# Mutating a nanobody against a winged helix-turn-helix regulator

The surface this nanobody covers combines a helical face with neighboring strands and loops, and it mixes hydrophobic, acidic and basic side chains. It belongs to a winged helix-turn-helix transcriptional regulator from Francisellaceae.

Target sequence: MPTKKQQSWTFLTNHSHVLCLINSDPNITIRDMAIKVGITERAVLNILSDLTETAYLTVTKIGRNNHYTINKDKKLRHPIESHCNIDDFLKPLAIKKS

Starting nanobody: EVQLVESGGGVVQPGGSLRLSCAASGFTISDQDMYWYRQAAGIERELIASIRYDGRTNYVDSVKGRFTISRDNSENTMYLQMNSLRAEDTGLYYCTAWEVTEYNGRLYIDVYWGQGTLVTVSS

Modelled complex:
């Protein structure tokens, strides 16, 4: 269960929110993703699995930390948006330093 | 201590079949997400198939209907059955596995990669 209630709806899914965080910090921890998105760590793991099995994300290790690589040239999934790739999508949403 | 060892690669003619194996040691595969990737010369690794902890499978379009991912928990081994092979299937095939770990109350994915097994499809 999420630890914080979201608004009734948002323009972007939590998959998109996780991608934005990874794009900003490719070594972000699962806990930090969970806190910033407002969902459980288990929900973050499920999102990472979804993104990986659809080839948007590759997970490797650097030391003890995960390193996430986004396949930025891959097209978005829905036919309405499939003319754009992930990089087209993430650039305008780039997270500035907090 | 944790190892994934791929085997079963080789040279095969177009239209042929191969079965790749990914034998795991140092952890149990039965409840883990596992994946097959391939890498052709001069190209980045690409995902081709996945099997989730709950048994769900997924395939990229280029292999769907030709390749089948499976696992045998008694042998601690994942497989990729490759049928109707084409020249574009040539490449180095890697298996990878995720293990969810807990450290200091936080969850991590430990990711393991094999060293690869070569598949060459040529006439």
């Amino acid at each position: 269960m999420p630890t914080k209630k979201q608004q009734s709806w948002t323009f972007l899914t939590n998959h998109s929110h996780v991608l934005c965080l990874i794009n900003s910090d490719p070594n972000i921890t699962i806990r930090d993703m969970a806190i910033k998105v407002g969902i459980t760590e288990r929900a973050v793991l499920n999102i990472l699995s979804d993104l990986t099995e659809t080839a948007y994300l590759t997970v490797t290790k650097i030391g003890r930390n995960n390193h996430y690589t986004i396949n930025k040239d891959k097209k978005l999934r829905h036919p309405i948006e499939s003319h754009c790739n992930i990089d087209d999508f993430l650039k305008p949403l780039a997270i500035k330093k907090s | 201590e944790v190892q994934l060892v791929e085997s079963g690669g080789g040279v095969v003619q177009p239209g042929g079949s191969l079965r790749l194996s990914c034998a795991a040691s140092g952890f149990t595969i039965s409840d883990q997400d596992m994946y097959w990737y391939r890498q052709a010369a001069g190209i980045e690794r690409e995902l081709i198939a996945s099997i989730r902890y709950d048994g769900r499978t997924n395939y990229v379009d280029s292999v769907k209907g030709r390749f089948t991912i499976s696992r045998d928990n008694s042998e601690n081994t994942m497989y990729l059955q490759m049928n109707s092979l084409r020249a574009e299937d040539t490449g180095l095939y890697y298996c990878t596995a995720w293990e969810v770990t807990e450290y200091n109350g936080r969850l991590y994915i430990d990711v393991y990669w094999g060293q690869g097994t070569l598949v060459t499809v040529s006439s």

All structures and outcomes here are computed predictions, not laboratory measurements.

At the start, the binder's CDR2 lies by the target's D50 and E53, while CDR3 stretches across the target's I30, L45 and V59. Each step mutates the best design so far, called the reference, and is judged against it.

## Step 1: R to E at position 52

Compared with the reference, R to E at position 52 is predicted to be worse. In CDR2, R52 rests against the target's S49 and E53 and forms salt bridges with its D50 and E53. Glutamate gives up those bridges and puts a negative charge beside E53, which probably repels it. The binder's S50 and N58 also lose contact with E53. Arginine stays.

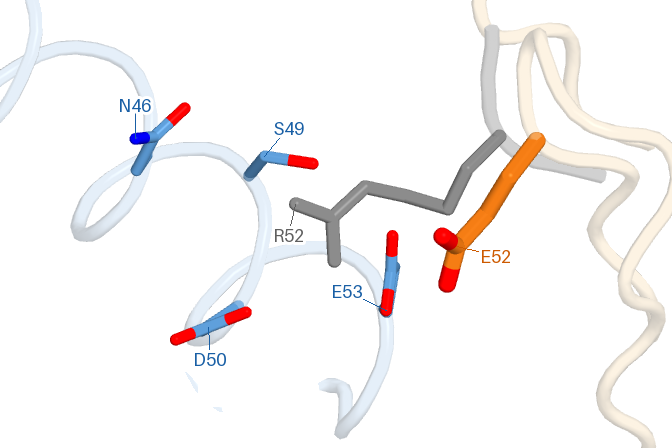
R to E at position 52 near the target's D50 and E53, with the old side chain gray, the new one orange and target residues blue. Dashes in these pictures mark polar contacts in a single prediction; the description keeps to bonds found in a majority of the models.

## Step 2: I to T at position 109 and V to E at position 111

Versus the reference, I to T at position 109 with V to E at position 111 is predicted to bind far worse. In CDR3, I109 covers the target's I30 and L45 and makes a backbone hydrogen bond to its N66, while the binder's V111 meets the target's V59. The mutant cannot be placed reliably on the target. Polar side chains plausibly suit this hydrophobic patch poorly, but neither mutation can be blamed alone. Both are dropped.

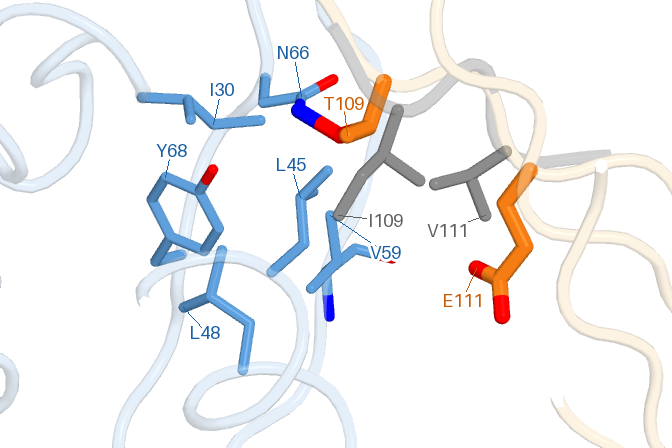
I to T at position 109 and V to E at position 111, with the target's I30, L45, V59 and N66.

## Step 3: Y to F at position 108

The prediction for Y to F at position 108 is affinity-neutral. Either ring only grazes the target's I30, so the hydroxyl appears to add little. Elsewhere, the target's L45 gains contact with the binder's W98 and loses it with the binder's L107. The reference keeps tyrosine.

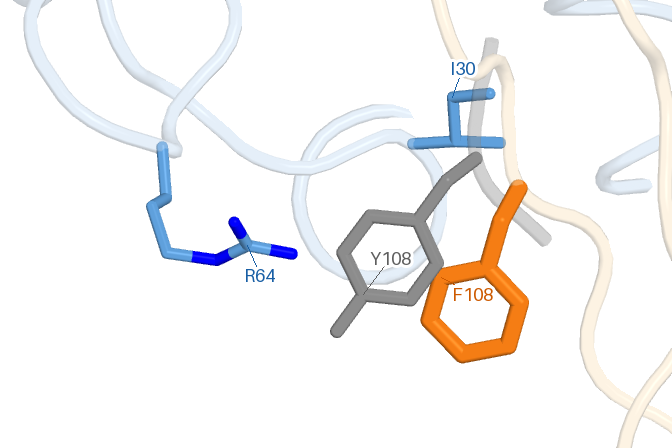
Y to F at position 108, with the target's I30 and R64.

## Step 4: L to E at position 107

Under L to E at position 107, the interface is expected to become far weaker. L107, in CDR3, lies against the target's E41 and L45, and its backbone hydrogen-bonds to E41. With glutamate, no dependable binding arrangement emerges. A likely reason is that it trades hydrophobic contact for a negative charge beside an acidic residue. Leucine stays.

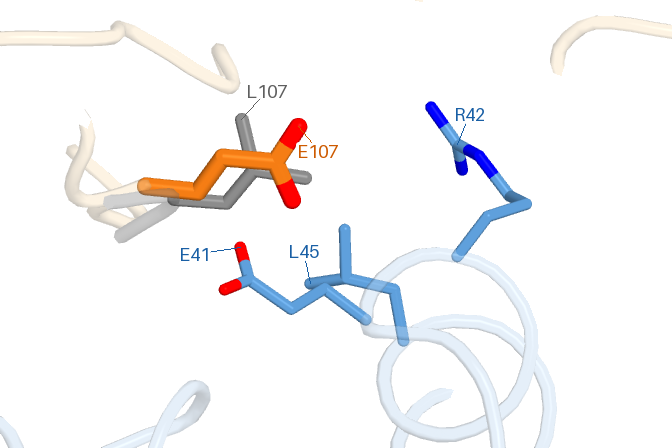
L to E at position 107, with the target's E41, R42 and L45.

## Step 5: R to S at position 106

Set against the reference, R to S at position 106 is predicted to be far better. This CDR3 arginine presses against the target's R31, bringing positive charges together. Serine keeps the contact, removes the like charge and hydrogen-bonds to the backbone of R31. Relief from repulsion probably explains much of the gain.

The interface also shifts elsewhere. The binder's S50 gains a hydrogen bond to the target's E53, while the binder's Y35 and N58 lose interactions with that residue. The binder's L47 exchanges the target's A55 for T52, and the binder's L107 reaches the target's I30. This design becomes the reference.

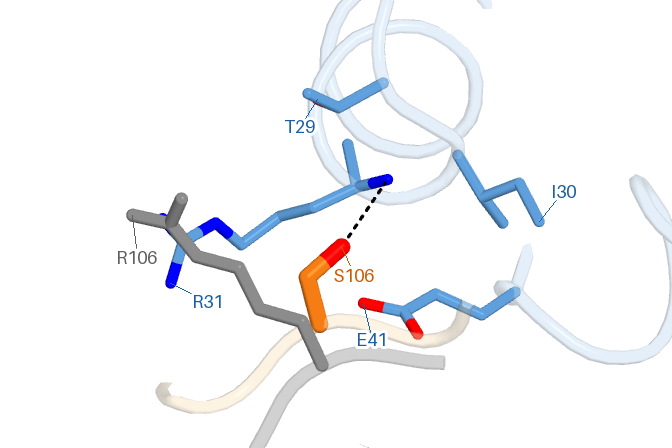
R to S at position 106, with the target's I30 and R31.

## Step 6: R to H at position 52

Relative to the reference, R to H at position 52 is predicted to bind far worse. Histidine only brushes the target's S49 and E53, and the salt bridges to D50 and E53 disappear. The binder's S50 loses its hydrogen bond to E53, and its L47 leaves the target's T52. Histidine is shorter than arginine and mostly uncharged, so this result and step 1 suggest a need for positive charge with long reach. Arginine is retained.

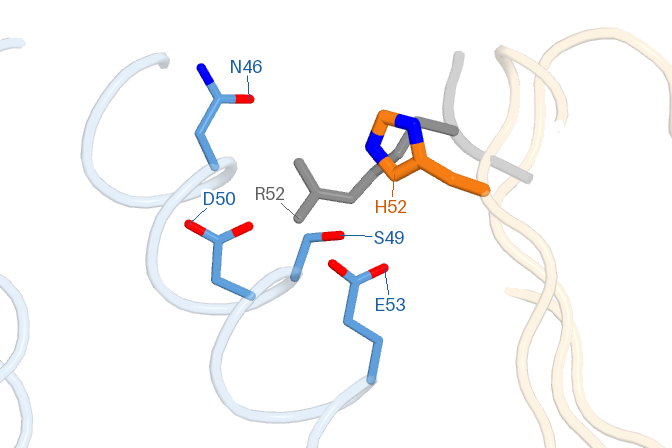
R to H at position 52, with the target's S49, D50 and E53.

## Step 7: N to Y at position 58 and V to I at position 100

Together, N to Y at position 58 and V to I at position 100 are computed to enhance affinity. In CDR2, N58 hardly reaches the target's E53, whereas tyrosine lies against the target's E53 and T54. In CDR3, isoleucine meets the target's L45 just as valine does. The larger side chains may fill the interface more fully, although their contributions cannot be separated. Both enter the reference.

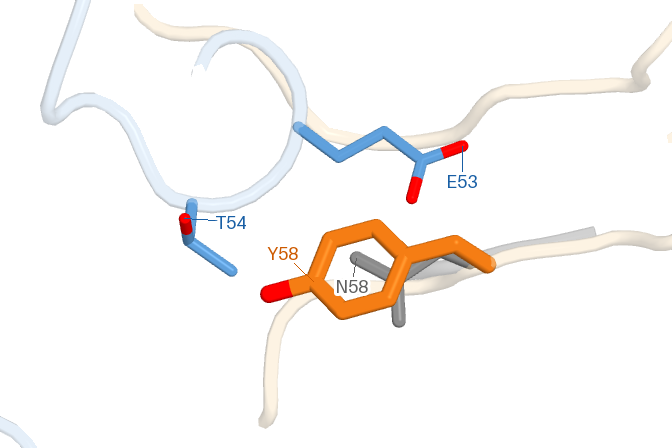
N to Y at position 58, with the target's E53 and T54.

## Step 8: Q to N at position 32

With Q to N at position 32, the interface is expected to become neither stronger nor weaker. Neither amide makes lasting contact with the target from this CDR1 position, so shortening the side chain presumably has little to disturb. Glutamine stays.

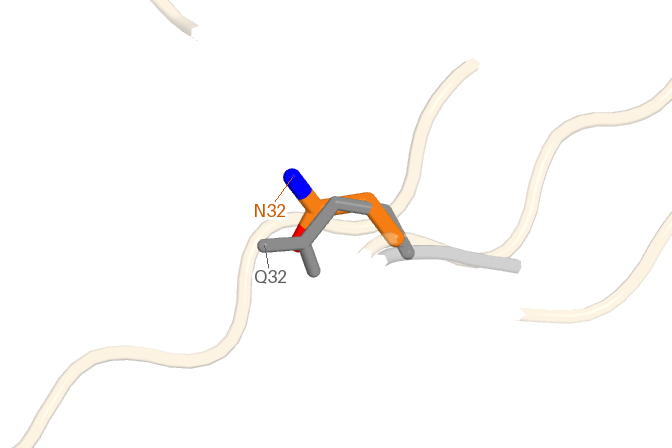
Q to N at position 32, with no target residue close enough to be drawn.

## Step 9: G to Q at position 105

Next to the reference, G to Q at position 105 comes out worse in the prediction. This CDR3 glycine skims the target's R31, and glutamine forms a hydrogen bond to it, so the contacts do not explain the loss. Glycine may permit a loop shape that other residues adopt less easily. An added hydrogen bond does not guarantee a gain, and the mutation is dropped.

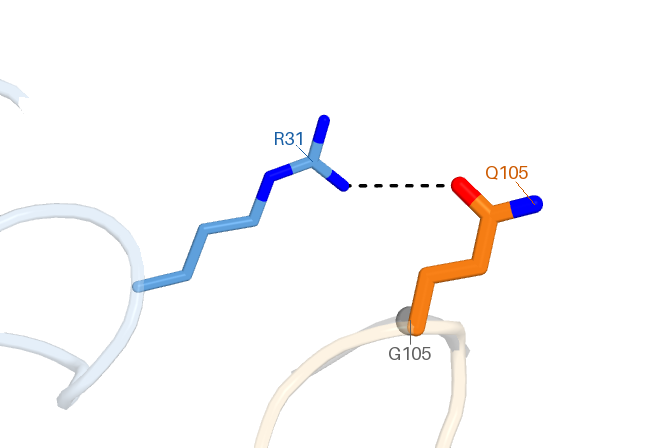
G to Q at position 105, with the target's R31.

## Step 10: D to Y at position 33

Versus the reference, D to Y at position 33 is predicted to bind better. In CDR1, aspartate hydrogen-bonds to the target's S49. Tyrosine instead lies across the target's L45 and S49 and hydrogen-bonds to its R42 and N46. A ring tipped with a hydroxyl seems well matched to this partly hydrophobic, partly polar helix.

Nearby, the binder's R52 turns its contact with the target's S49 into a hydrogen bond, and the binder's Y53 gains one to the target's N46. The mutation is carried forward.

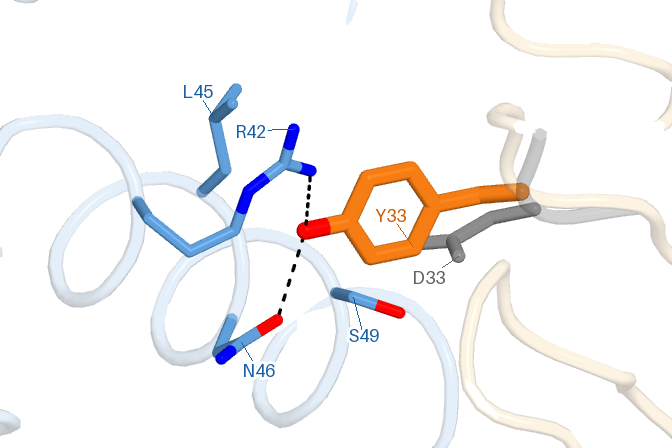
D to Y at position 33, with the target's R42, L45, N46 and S49.

## Step 11: Y to E at position 103 and V to I at position 111

Y to E at position 103 with V to I at position 111 is modelled as affinity-neutral. In CDR3, glutamate replaces the tyrosine's contact with the target's R64 by a salt bridge. Isoleucine keeps the valine's contact with the target's V59 and adds T60. The binder's R56 also forms a salt bridge with the target's D50.

These additions bring no clear benefit, perhaps because charged groups must shed water to pair up. Neither mutation is kept.

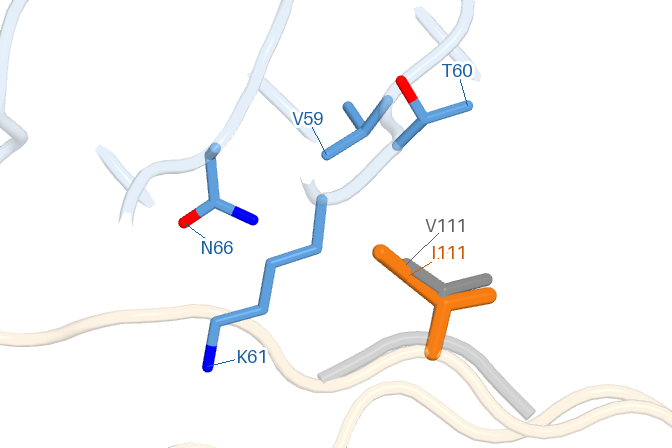
V to I at position 111, with the target's V59 and T60.

## Step 12: Y to V at position 108

Under Y to V at position 108, the predicted interface is about as strong as before. In the current reference, Y108 leans on the target's R64 and N65. Valine touches the target's K61 instead, and the binder's S106 gains a hydrogen bond to the backbone of the target's I30. Like step 3, this suggests a tolerant position. Tyrosine remains.

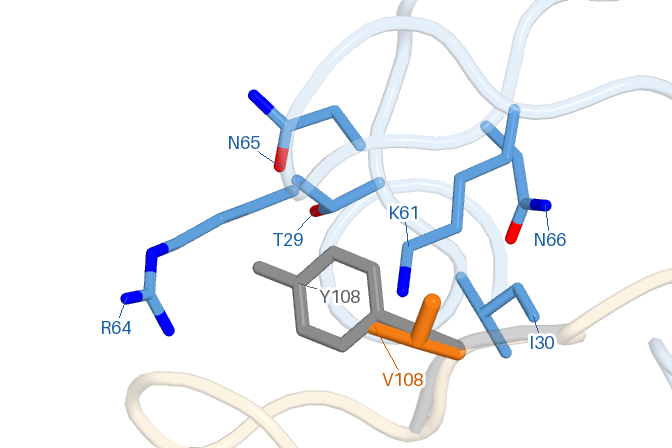
Y to V at position 108, with the target's K61, R64 and N65.

## Step 13: Y to H at position 58

Weighed against the reference, Y to H at position 58 is predicted to be about equivalent. Both rings sit against the target's E53, and histidine adds a hydrogen bond to its backbone. Either ring apparently serves here, and the reference is unchanged.

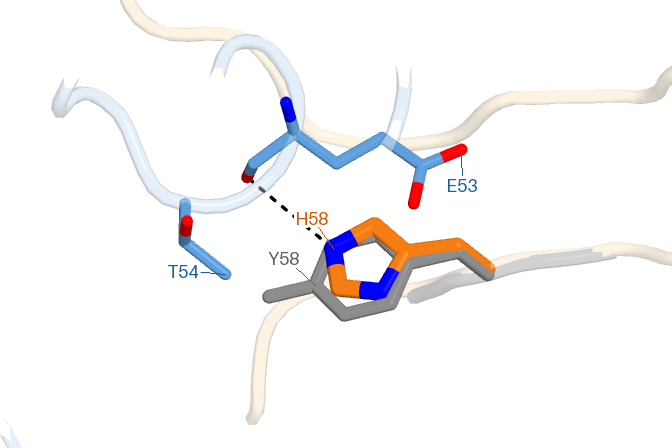
Y to H at position 58, with the target's E53 and T54.

## Step 14: Y to H at position 53 and Y to N at position 103

Y to H at position 53 with Y to N at position 103 is expected to bind about as well as the reference. In CDR2, Y53 contacts the target's R42 and hydrogen-bonds to its N46, while histidine keeps only a faint touch on R42. Asparagine at 103 largely gives up the contact with the target's R64. These interactions seem dispensable, but neither mutation is adopted.

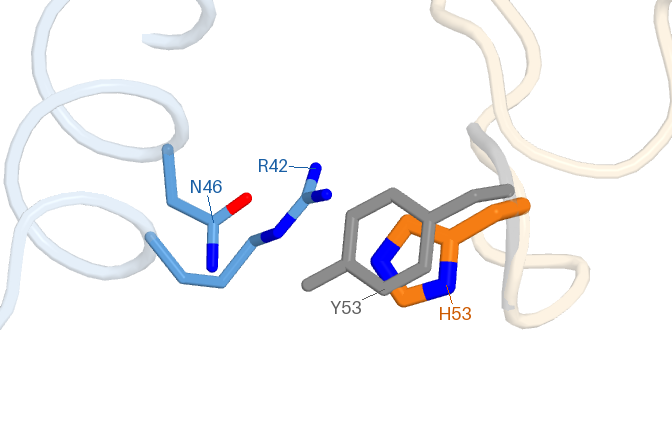
Y to H at position 53, with the target's R42 and N46.

## Step 15: Y to Q at position 103

The computed effect of Y to Q at position 103 on affinity is neutral. Tyrosine rests on the target's R64, which glutamine scarcely reaches. Along with steps 11 and 14, this suggests that contact with that loop residue matters little. Tyrosine stays.

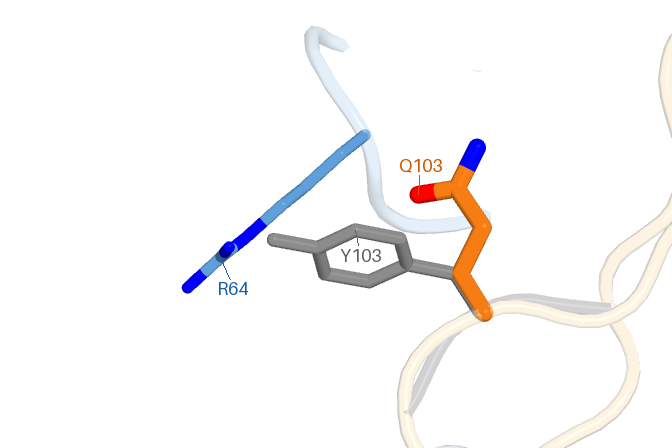
Y to Q at position 103, with the target's R64.

## Step 16: W to L at position 98

With W to L at position 98, the interface is predicted to become far weaker. In CDR3, W98 spans the target's helical L48, S49 and T52 and its strand residue V59. Leucine makes only glancing contact with S49 and T52, and is probably too small for the space despite being hydrophobic.

The binder's R52 and S106 lose hydrogen bonds to the target's backbone at N46 and R31, and the binder's L47 parts from the target's T52. A new backbone hydrogen bond from the binder's I109 to the target's K61 does not compensate. Tryptophan is retained.

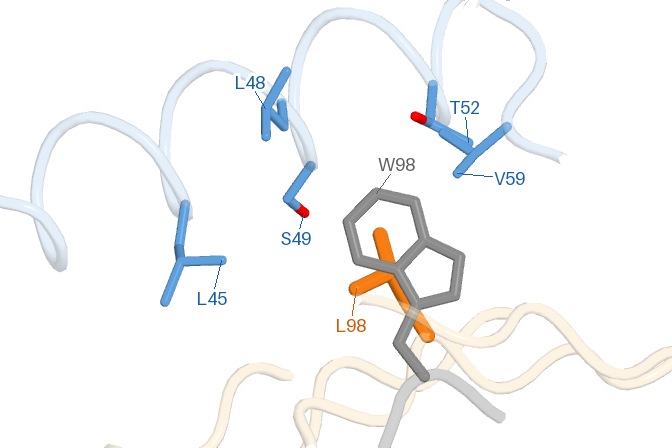
W to L at position 98, with the target's L48, S49, T52 and V59.

## The resulting design

The best design overall is the reference established in step 10. It carries D to Y at position 33, N to Y at position 58, V to I at position 100 and R to S at position 106. It is predicted to bind far better than the start, with a confidently modelled interface.

Final sequence: EVQLVESGGGVVQPGGSLRLSCAASGFTISDQYMYWYRQAAGIERELIASIRYDGRTYYVDSVKGRFTISRDNSENTMYLQMNSLRAEDTGLYYCTAWEITEYNGSLYIDVYWGQGTLVTVSS

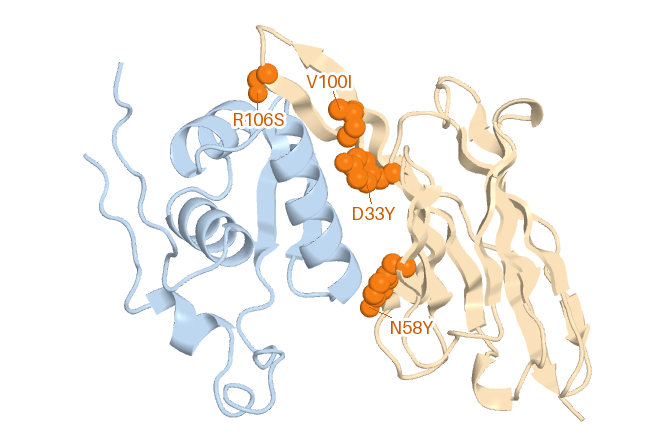
The whole final complex, with the target pale blue, the binder pale orange and side chains that differ from the start as orange spheres.

## What this target wants from a binder

The predictions favor a large aromatic residue at binder position 98, bridging the target's helix and strand, and a long, positive side chain at 52, facing the target's D50 and E53. They also favor tyrosine at 33 along the helix and a small, uncharged polar residue at 106 beside the target's R31.

Hydrophobic CDR3 residues appear to suit the target's I30, L45 and V59: leucine at 107 and, on the evidence of paired mutations, aliphatic side chains at 100, 109 and 111. A ring fits at 58, though its benefit is seen only together with the mutation at 100. Binder positions 32, 53, 103 and 108 tolerate the substitutions tried.

The predictions argue against placing like charges near the target's R31, E41 or E53, making the hydrophobic CDR3 contacts polar, shrinking the binder's R52 or W98, and replacing its G105 with glutamine.